The target is a DUF406 family protein from Paraferrimonas.

Target sequence: MSNDNPLTQVADCCGNFVEIGTVISETDTEMTLNFGDINEASLAQLELQRQAIVARFDNAQVKQVEANGQLQLQVIFEVAAEKLIYQMSLR

Starting nanobody: QVQLQESGGGLVQAGGSLRLSCAKSGRTFRDEVMGWFRQAPGKEREFVAAITWEDGITNYADSVKGRFTILRDKGMNTAYLQMNSLEPEDTAVYYCAAIGYDPERKRASFFWGQGTQVTVSS

Predicted starting complex, target first:
Amino acid sequence: MSNDNPLTQVADCCGNFVEIGTVISETDTEMTLNFGDINEASLAQLELQRQAIVARFDNAQVKQVEANGQLQLQVIFEVAAEKLIYQMSLR
Amino acid sequence: QVQLQESGGGLVQAGGSLRLSCAKSGRTFRDEVMGWFRQAPGKEREFVAAITWEDGITNYADSVKGRFTILRDKGMNTAYLQMNSLEPEDTAVYYCAAIGYDPERKRASFFWGQGTQVTVSS
């Protein structure tokens, strides 16, 4: 939404999620978003991001998983450029 | 097709500053992001900074936050990387990248420059 510094991040209004990993080459197409403890708010945040990803990137594969009591979205982009574009939208 | 031309690299003493430029020509893609990556000898290419072309939203690697600033000038069709407080660990070949939707391939693509050497001496 609004952005007021050079390290701008996606608005942190409704959830605790973080990106795991960064793009380091043209072959880096995978990312994991961690939404924290599983509850109604984190599930809503995950669904928001799932919808945003599939609406923008037709061939991205998304999978909701639970790992170590944490709610995660695992994403495989068709190409690394899509991952970077999406990462930029999260700040 | 977009083409990128980096310039501004060179030798600088630790603590010094340098500004890299990346002129782009050719077609501008939807959702364009411009970025800088770097590769030191024997290491993988690593992300440095990126900026969205239209909105100017930036992101930085942790190792350069507060020292480097990515800028773009839409009128000059150029992206810049202002590098301050340079350290010997910043020594690398710096690559400019354009990232955007390629309508012929119907997907996003990276487009890379040839790189410019930055050497920071003690």
């Amino acid at each position: 939404m609004s952005n007021d510094n050079p390290l701008t991040q996606v608005a942190d209004c409704c959830g605790n999620f973080v990106e795991i990993g960064t793009v380091i080459s043209e072959t880096d197409t995978e990312m994991t978003l961690n939404f924290g403890d599983i509850n109604e708010a984190s599930l809503a945040q995950l669904e928001l991001q799932r919808q945003a990803i599939v609406a923008r990137f037709d061939n991205a594969q998304v999978k909701q998983v639970e790992a170590n009591g944490q709610l995660q979205l695992q994403v495989i982009f068709e190409v690394a450029a899509e991952k970077l574009i999406y990462q930029m939208s999260l700040r | 097709q977009v083409q990128l031309q980096e310039s501004g690299g060179g030798l600088v003493q630790a603590g010094g500053s340098l500004r890299l430029s990346c002129a782009k020509s050719g077609r501008t893609f939807r959702d364009e992001v411009m970025g800088w990556f770097r590769q030191a000898p024997g290491k993988e290419r690593e992300f440095v900074a990126a900026i969205t072309w239209e909105d100017g939203i930036t992101n930085y690697a942790d190792s350069v936050k507060g020292r480097f600033t990515i800028l773009r000038d839409k009128g000059m069709n150029t992206a810049y990387l202002q590098m301050n407080s340079l350290e010997p660990e910043d020594t690398a070949v710096y690559y400019c990248a354009a990232i955007g939707y390629d309508p012929e391939r119907k997907r996003a693509s990276f487009f890379w420059g040839q790189g410019t050497q930055v050497t920071v001496s003690s």

All structures and effects on binding here are computed predictions, not measurements.

The first candidate carries A108V and F110N in the binder's CDR3 loop, where Ala108 rests on target Ala81 and Phe110 covers target Ala80, Ala81 and Leu84. Against the starting design, the predicted advantage goes to the original. The variant has no reliable pose, perhaps because polar asparagine suits this hydrophobic helix poorly.

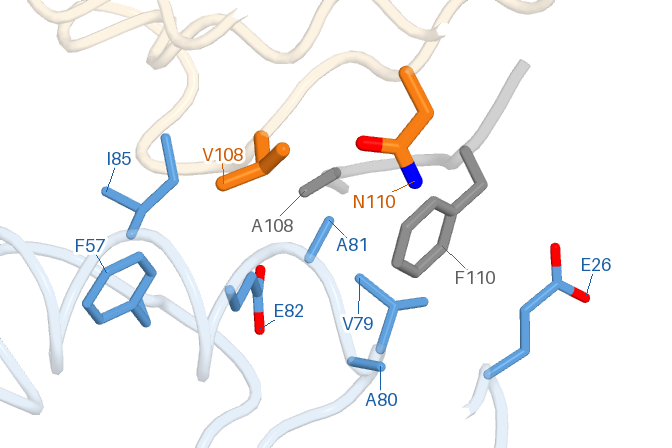
A108V and F110N near target Ala80 and Ala81, with old side chains gray, new ones orange and target residues blue. These views use one predicted model apiece and draw its polar contacts as dashes; the discussion ignores those that don't recur across predictions.

V33F and I99L replace Val33, which touches target Met88, and Ile99, which lies against target Ala81, Leu84 and Ile85. This variant is predicted to bind worse. It cannot be placed confidently, and since both replacements remain hydrophobic, shape may be the problem.

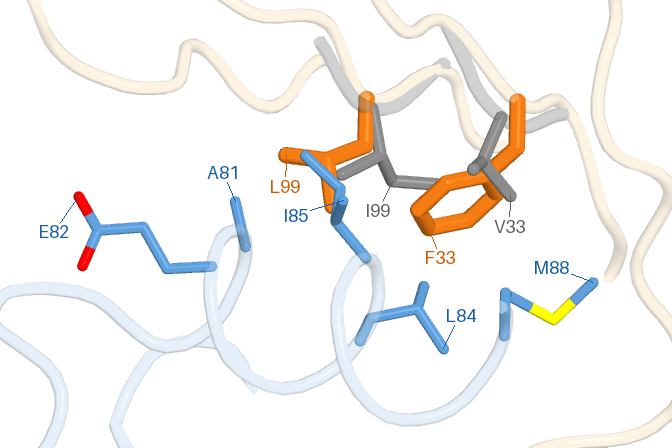
I99L and V33F, overlaid on the earlier pose near target Leu84, Ile85 and Met88.

I99K changes the same isoleucine, while R107L removes an arginine that forms a salt bridge with target Glu78 and touches Val79. In a word, the prediction is worse. The pose is uncertain; a charge on a hydrophobic patch and a lost ion pair could each contribute.

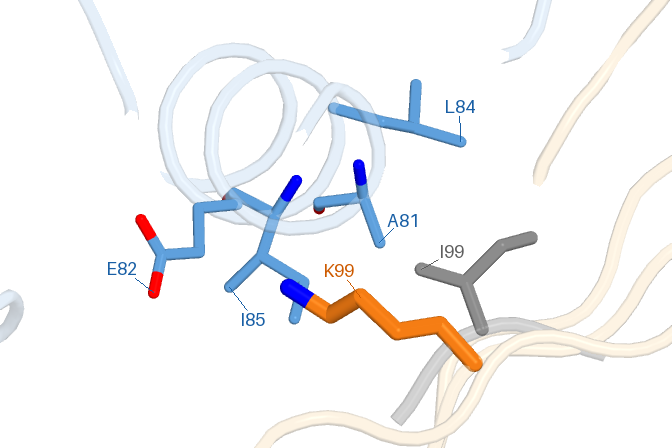
I99K, overlaid on the earlier pose near target Ala81, Leu84 and Ile85.

Next, R107L accompanies F110W, altering the bridge to target Glu78 and the ring over target Ala80, Ala81 and Leu84. The computed advantage stays with the best design so far. No dependable pose emerges, leaving the lost charge and the larger ring both suspect.

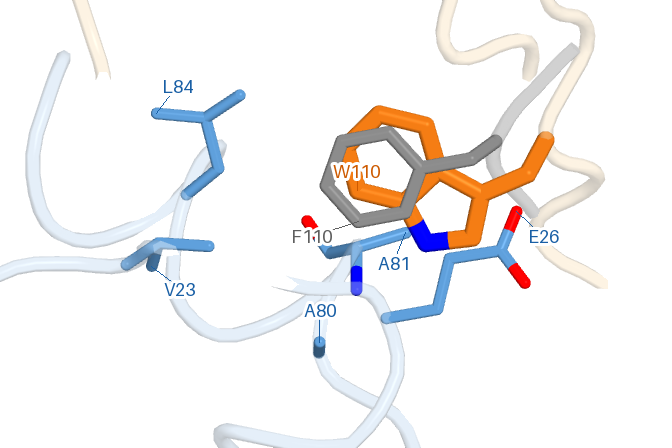
F110W, overlaid on the earlier pose near target Ala80, Ala81 and Leu84.

D31P removes a salt bridge to target Arg56, and I99Y replaces the isoleucine on the target helix. The modelled interface binds worse. Its geometry is unresolved, though proline may constrain CDR1 and tyrosine may crowd the helix.

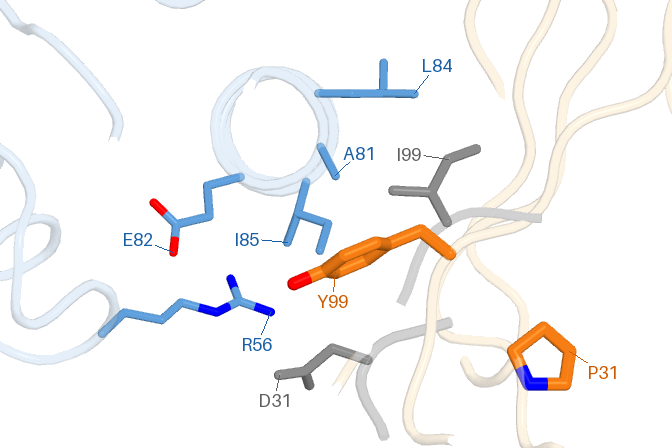
I99Y and D31P, overlaid on the earlier pose near target Arg56, Leu84 and Ile85.

I57N and A108V change residues touching target Arg91 and Ala81, respectively. The one-word forecast is worse. Again there is no trustworthy pose. Both candidates with Val108 have lost, hinting that a branched side chain fits poorly there.

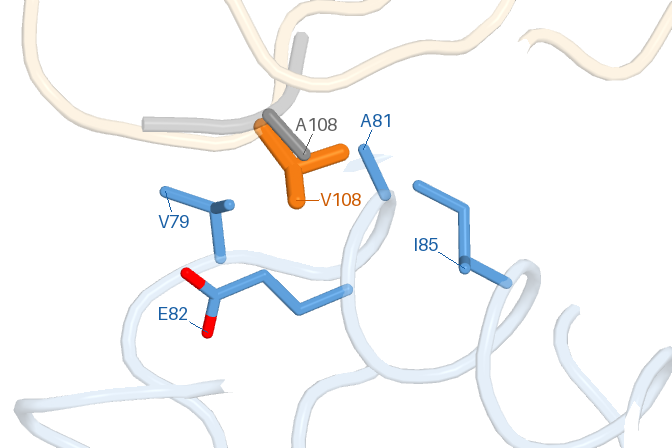
A108V, overlaid on the earlier pose near target Ala81 and Glu82.

R30S changes a CDR1 arginine with no lasting target contact, and A108G removes the methyl group on target Ala81. Against the best design so far, the predicted advantage goes to the variant, by a wide margin. Both mutations carry forward.

The pose shifts: Gly108 makes a backbone hydrogen bond to target Glu82, and the binder's framework Glu44 hydrogen-bonds to target Ser25 and Thr27. Binder Asn59 releases target Arg91, and binder Phe110 leaves target Leu84. Small, flexible glycine plausibly lets the loop's backbone approach the helix, although a contribution from R30S cannot be excluded.

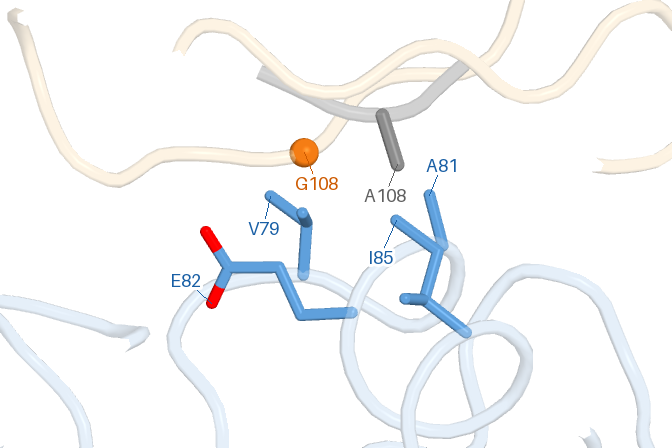
A108G beside target Val79, Ala81, Glu82 and Ile85.

On this new background, T58S changes a threonine grazing target Met88, and F110W enlarges the ring now against target Glu26, Ala80 and Ala81. The variant is expected to bind far worse. Trp110 keeps the alanine contacts and binder Phe37 gains target Ile24, but binder Glu44 loses its hydrogen bonds. The bulkier ring may unseat the framework.

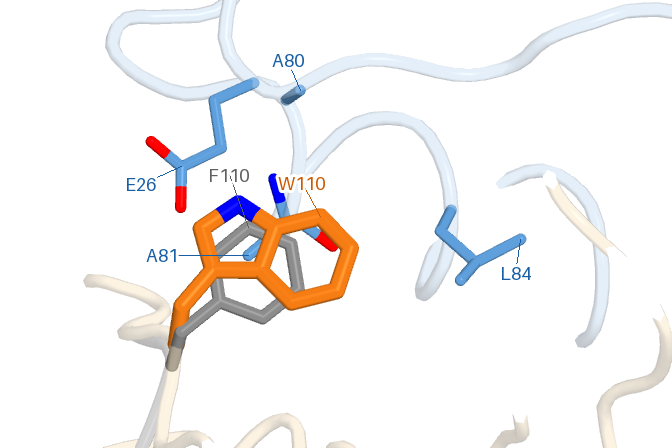
F110W beside target Glu26, Ala80, Ala81 and Leu84.

F110L replaces that same ring, while K106G removes a lysine that lies along target Phe57 and Asp58 and bonds backbone to backbone with the latter. In short, the prediction is far worse. No convincing pose forms, possibly because glycine loosens the loop while leucine sacrifices a flat packing surface.

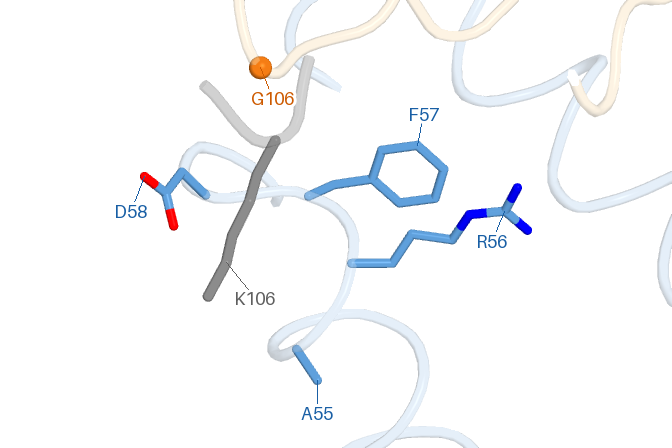
K106G, overlaid on the earlier pose near target Phe57 and Asp58.

K106L and G108K alter the lysine on target Phe57 and Asp58 and the glycine bonded to target Glu82. The best design so far holds the predicted advantage. In a shifted pose, Leu106 has no steady contact, and Lys108 leans on target Glu82 and Ile85 without the backbone bond. Binder Glu44 also disengages, and renewed contacts with target Val79, Leu84 and Arg91 apparently do not compensate.

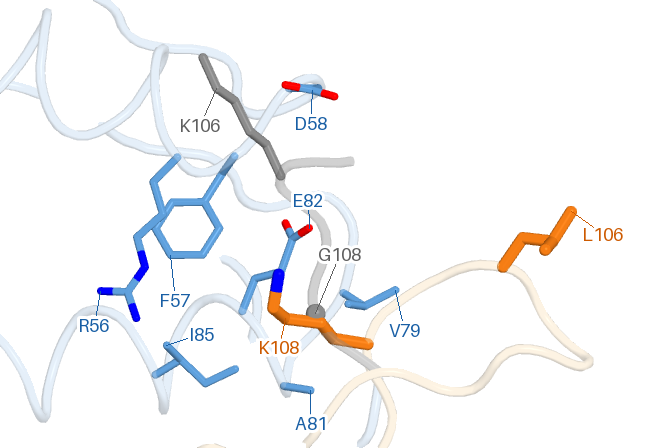
G108K and K106L near target Phe57, Asp58, Glu82 and Ile85.

Y101R replaces a tyrosine that covers target Arg56 and Phe57 and hydrogen-bonds to the former's backbone; F110G deletes the ring on target Glu26, Ala80 and Ala81. The interface is computed to bind worse. The binder moves, losing its Glu44 bonds, and Gly110 only brushes the target. Arg101 keeps the packing but brings positive charge near target Arg56, so repulsion may add to the cost.

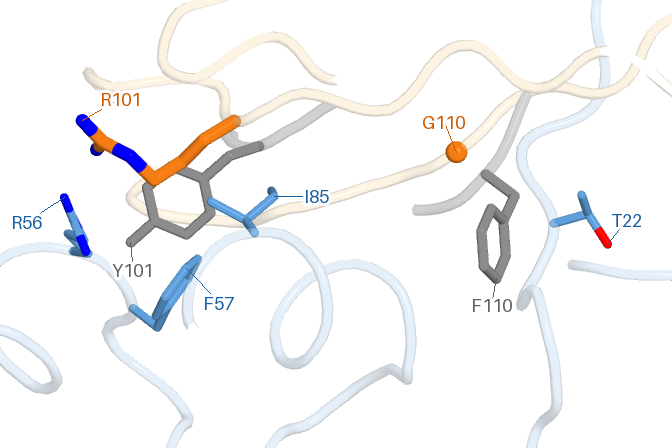
Y101R and F110G near target Thr22, Arg56 and Phe57, with the old binder overlaid on the new pose.

G108L and S109A change the glycine bonded to target Glu82 and a serine skimming target Ala81. Summed up, the forecast is much worse. The variant has no clear placement; leucine may block the backbone's close approach.

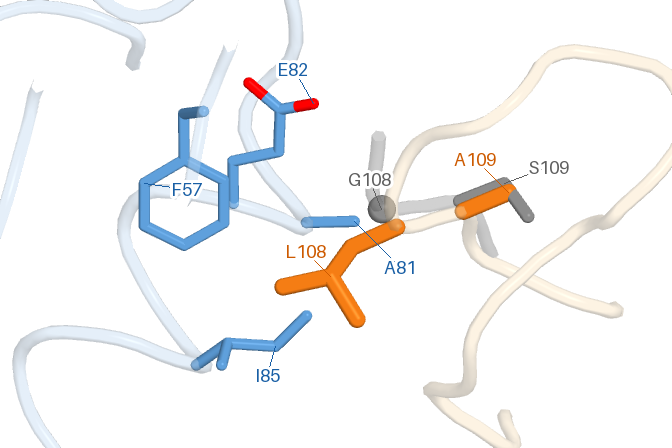
G108L and S109A, overlaid on the earlier pose near target Ala81 and Glu82.

V33D replaces a valine now without steady contact, and I57Y a CDR2 isoleucine that just reaches target Met88. Against the best design so far, the variant has the predicted advantage, and both mutations are kept. Tyr57 lies against target Arg91 and binder Phe110 regains target Leu84, while binder Asn59 and Ile99 release target Met88 and Ala81, respectively. Aromatic rings pair well with arginine, which may explain the gain, though Asp33 could act indirectly despite having no steady contact.

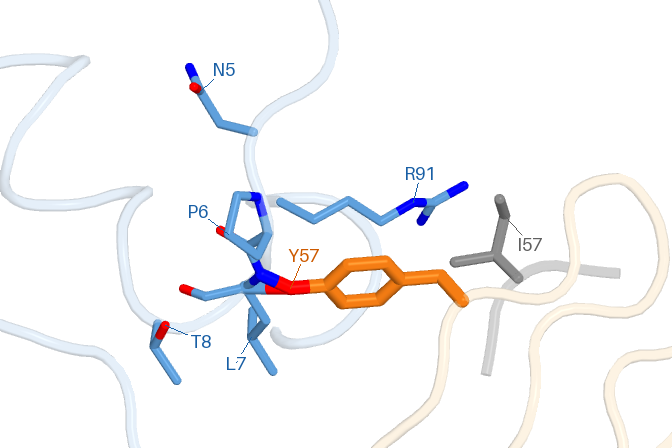
I57Y near target Arg91 and Asn5 through Thr8.

Y101F removes the hydroxyl bonded to the backbone of target Arg56, and G108S replaces the glycine at target Glu82. This candidate is predicted to bind far worse. Without a reliable pose, the missing hydroxyl and the added side chain both remain possible causes.

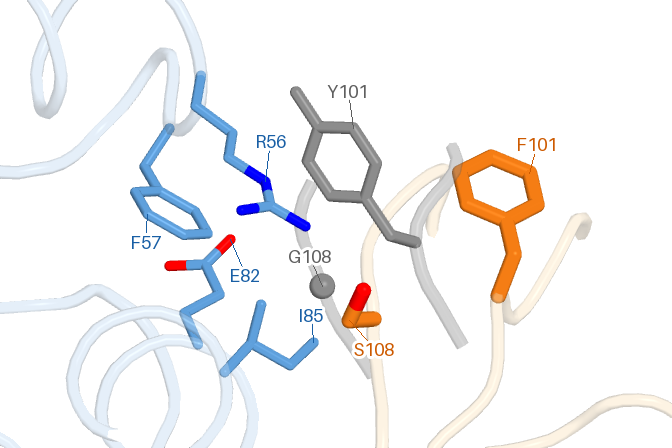
G108S and Y101F near target Arg56, Phe57 and Glu82.

Y57I and G108A restore starting residues at the contacts with target Arg91 and Glu82. The modelled advantage lies heavily with the best design so far. Both restored residues make only glancing contact, and binder Asp55 and Tyr101 lose their salt bridge to target Arg91 and hydrogen bond to target Arg56, respectively. Even modest changes seem able to disturb neighboring interactions.

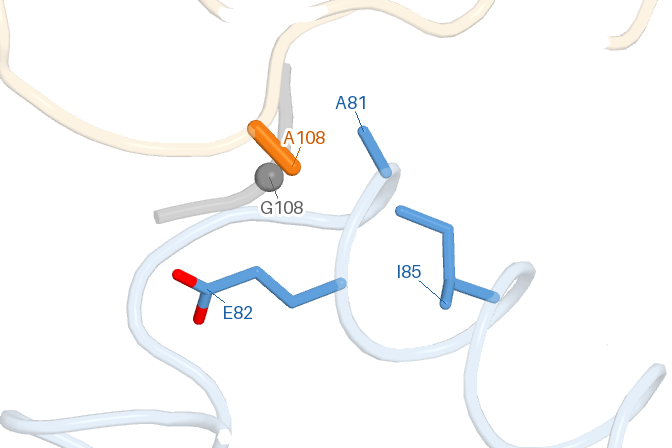
G108A beside target Ala81, Glu82 and Ile85.

G100M and G108S replace two glycines, one grazing target Ile85 and the other bonded to target Glu82. The interface is expected to bind far worse. Met100 finds no steady partner, while Ser108 keeps the backbone bond and touches target Ala81 and Glu82. These contacts do not explain the loss.

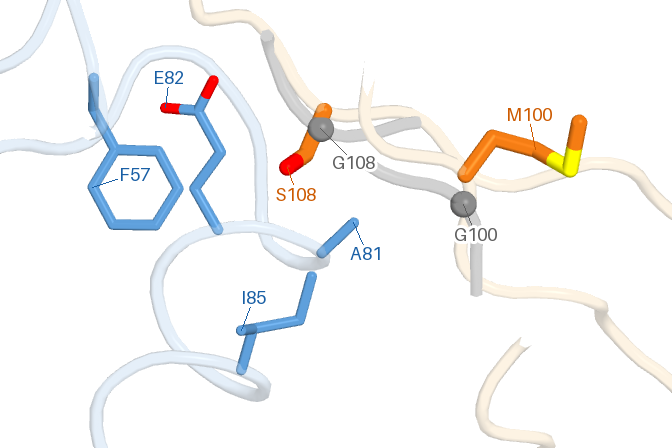
G108S and G100M near target Ala81, Glu82 and Ile85.

The best design overall carries R30S, V33D, I57Y and A108G. Its interface is confidently modelled, and it is predicted to bind far better than the start.

Final sequence: QVQLQESGGGLVQAGGSLRLSCAKSGRTFSDEDMGWFRQAPGKEREFVAAITWEDGYTNYADSVKGRFTILRDKGMNTAYLQMNSLEPEDTAVYYCAAIGYDPERKRGSFFWGQGTQVTVSS

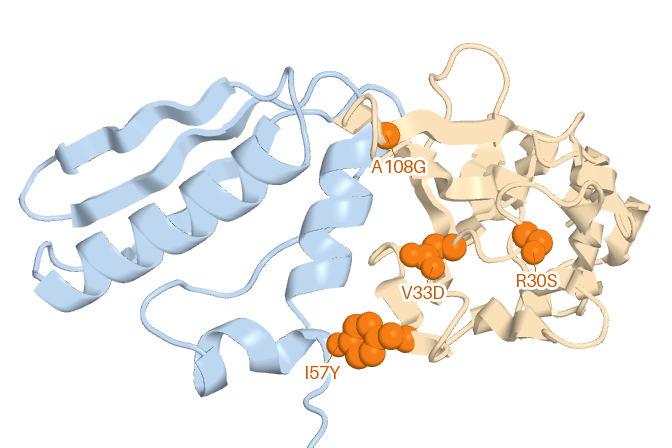
The final complex, with the target pale blue, the binder pale orange and side chains changed from the start as orange spheres.

The predictions favor a CDR3 fitted closely to the target helix: glycine at binder position 108 bonding to target Glu82, with hydrophobic Ile99 and Phe110 covering target Ala80, Ala81, Leu84 and Ile85. Binder Tyr101 and Lys106 supply packing and hydrogen bonds along target Arg56 to Asp58, and positive Arg107 pairs with target Glu78. In CDR2, aromatic Tyr57 and acidic Asp55 meet target Arg91, while small Ala50 and Thr52 rest on target Met88. The binder's framework holds the target loop from Thr22 to Thr27 through charged Glu44 and Arg45 and aromatic Phe37, Phe47 and Trp112.

The predictions disfavor adding a side chain at binder position 108, resizing the ring at 110, or replacing Ile99, Tyr101, Lys106 or Arg107. Because every candidate changes two residues together, each of these single-position preferences remains an inference.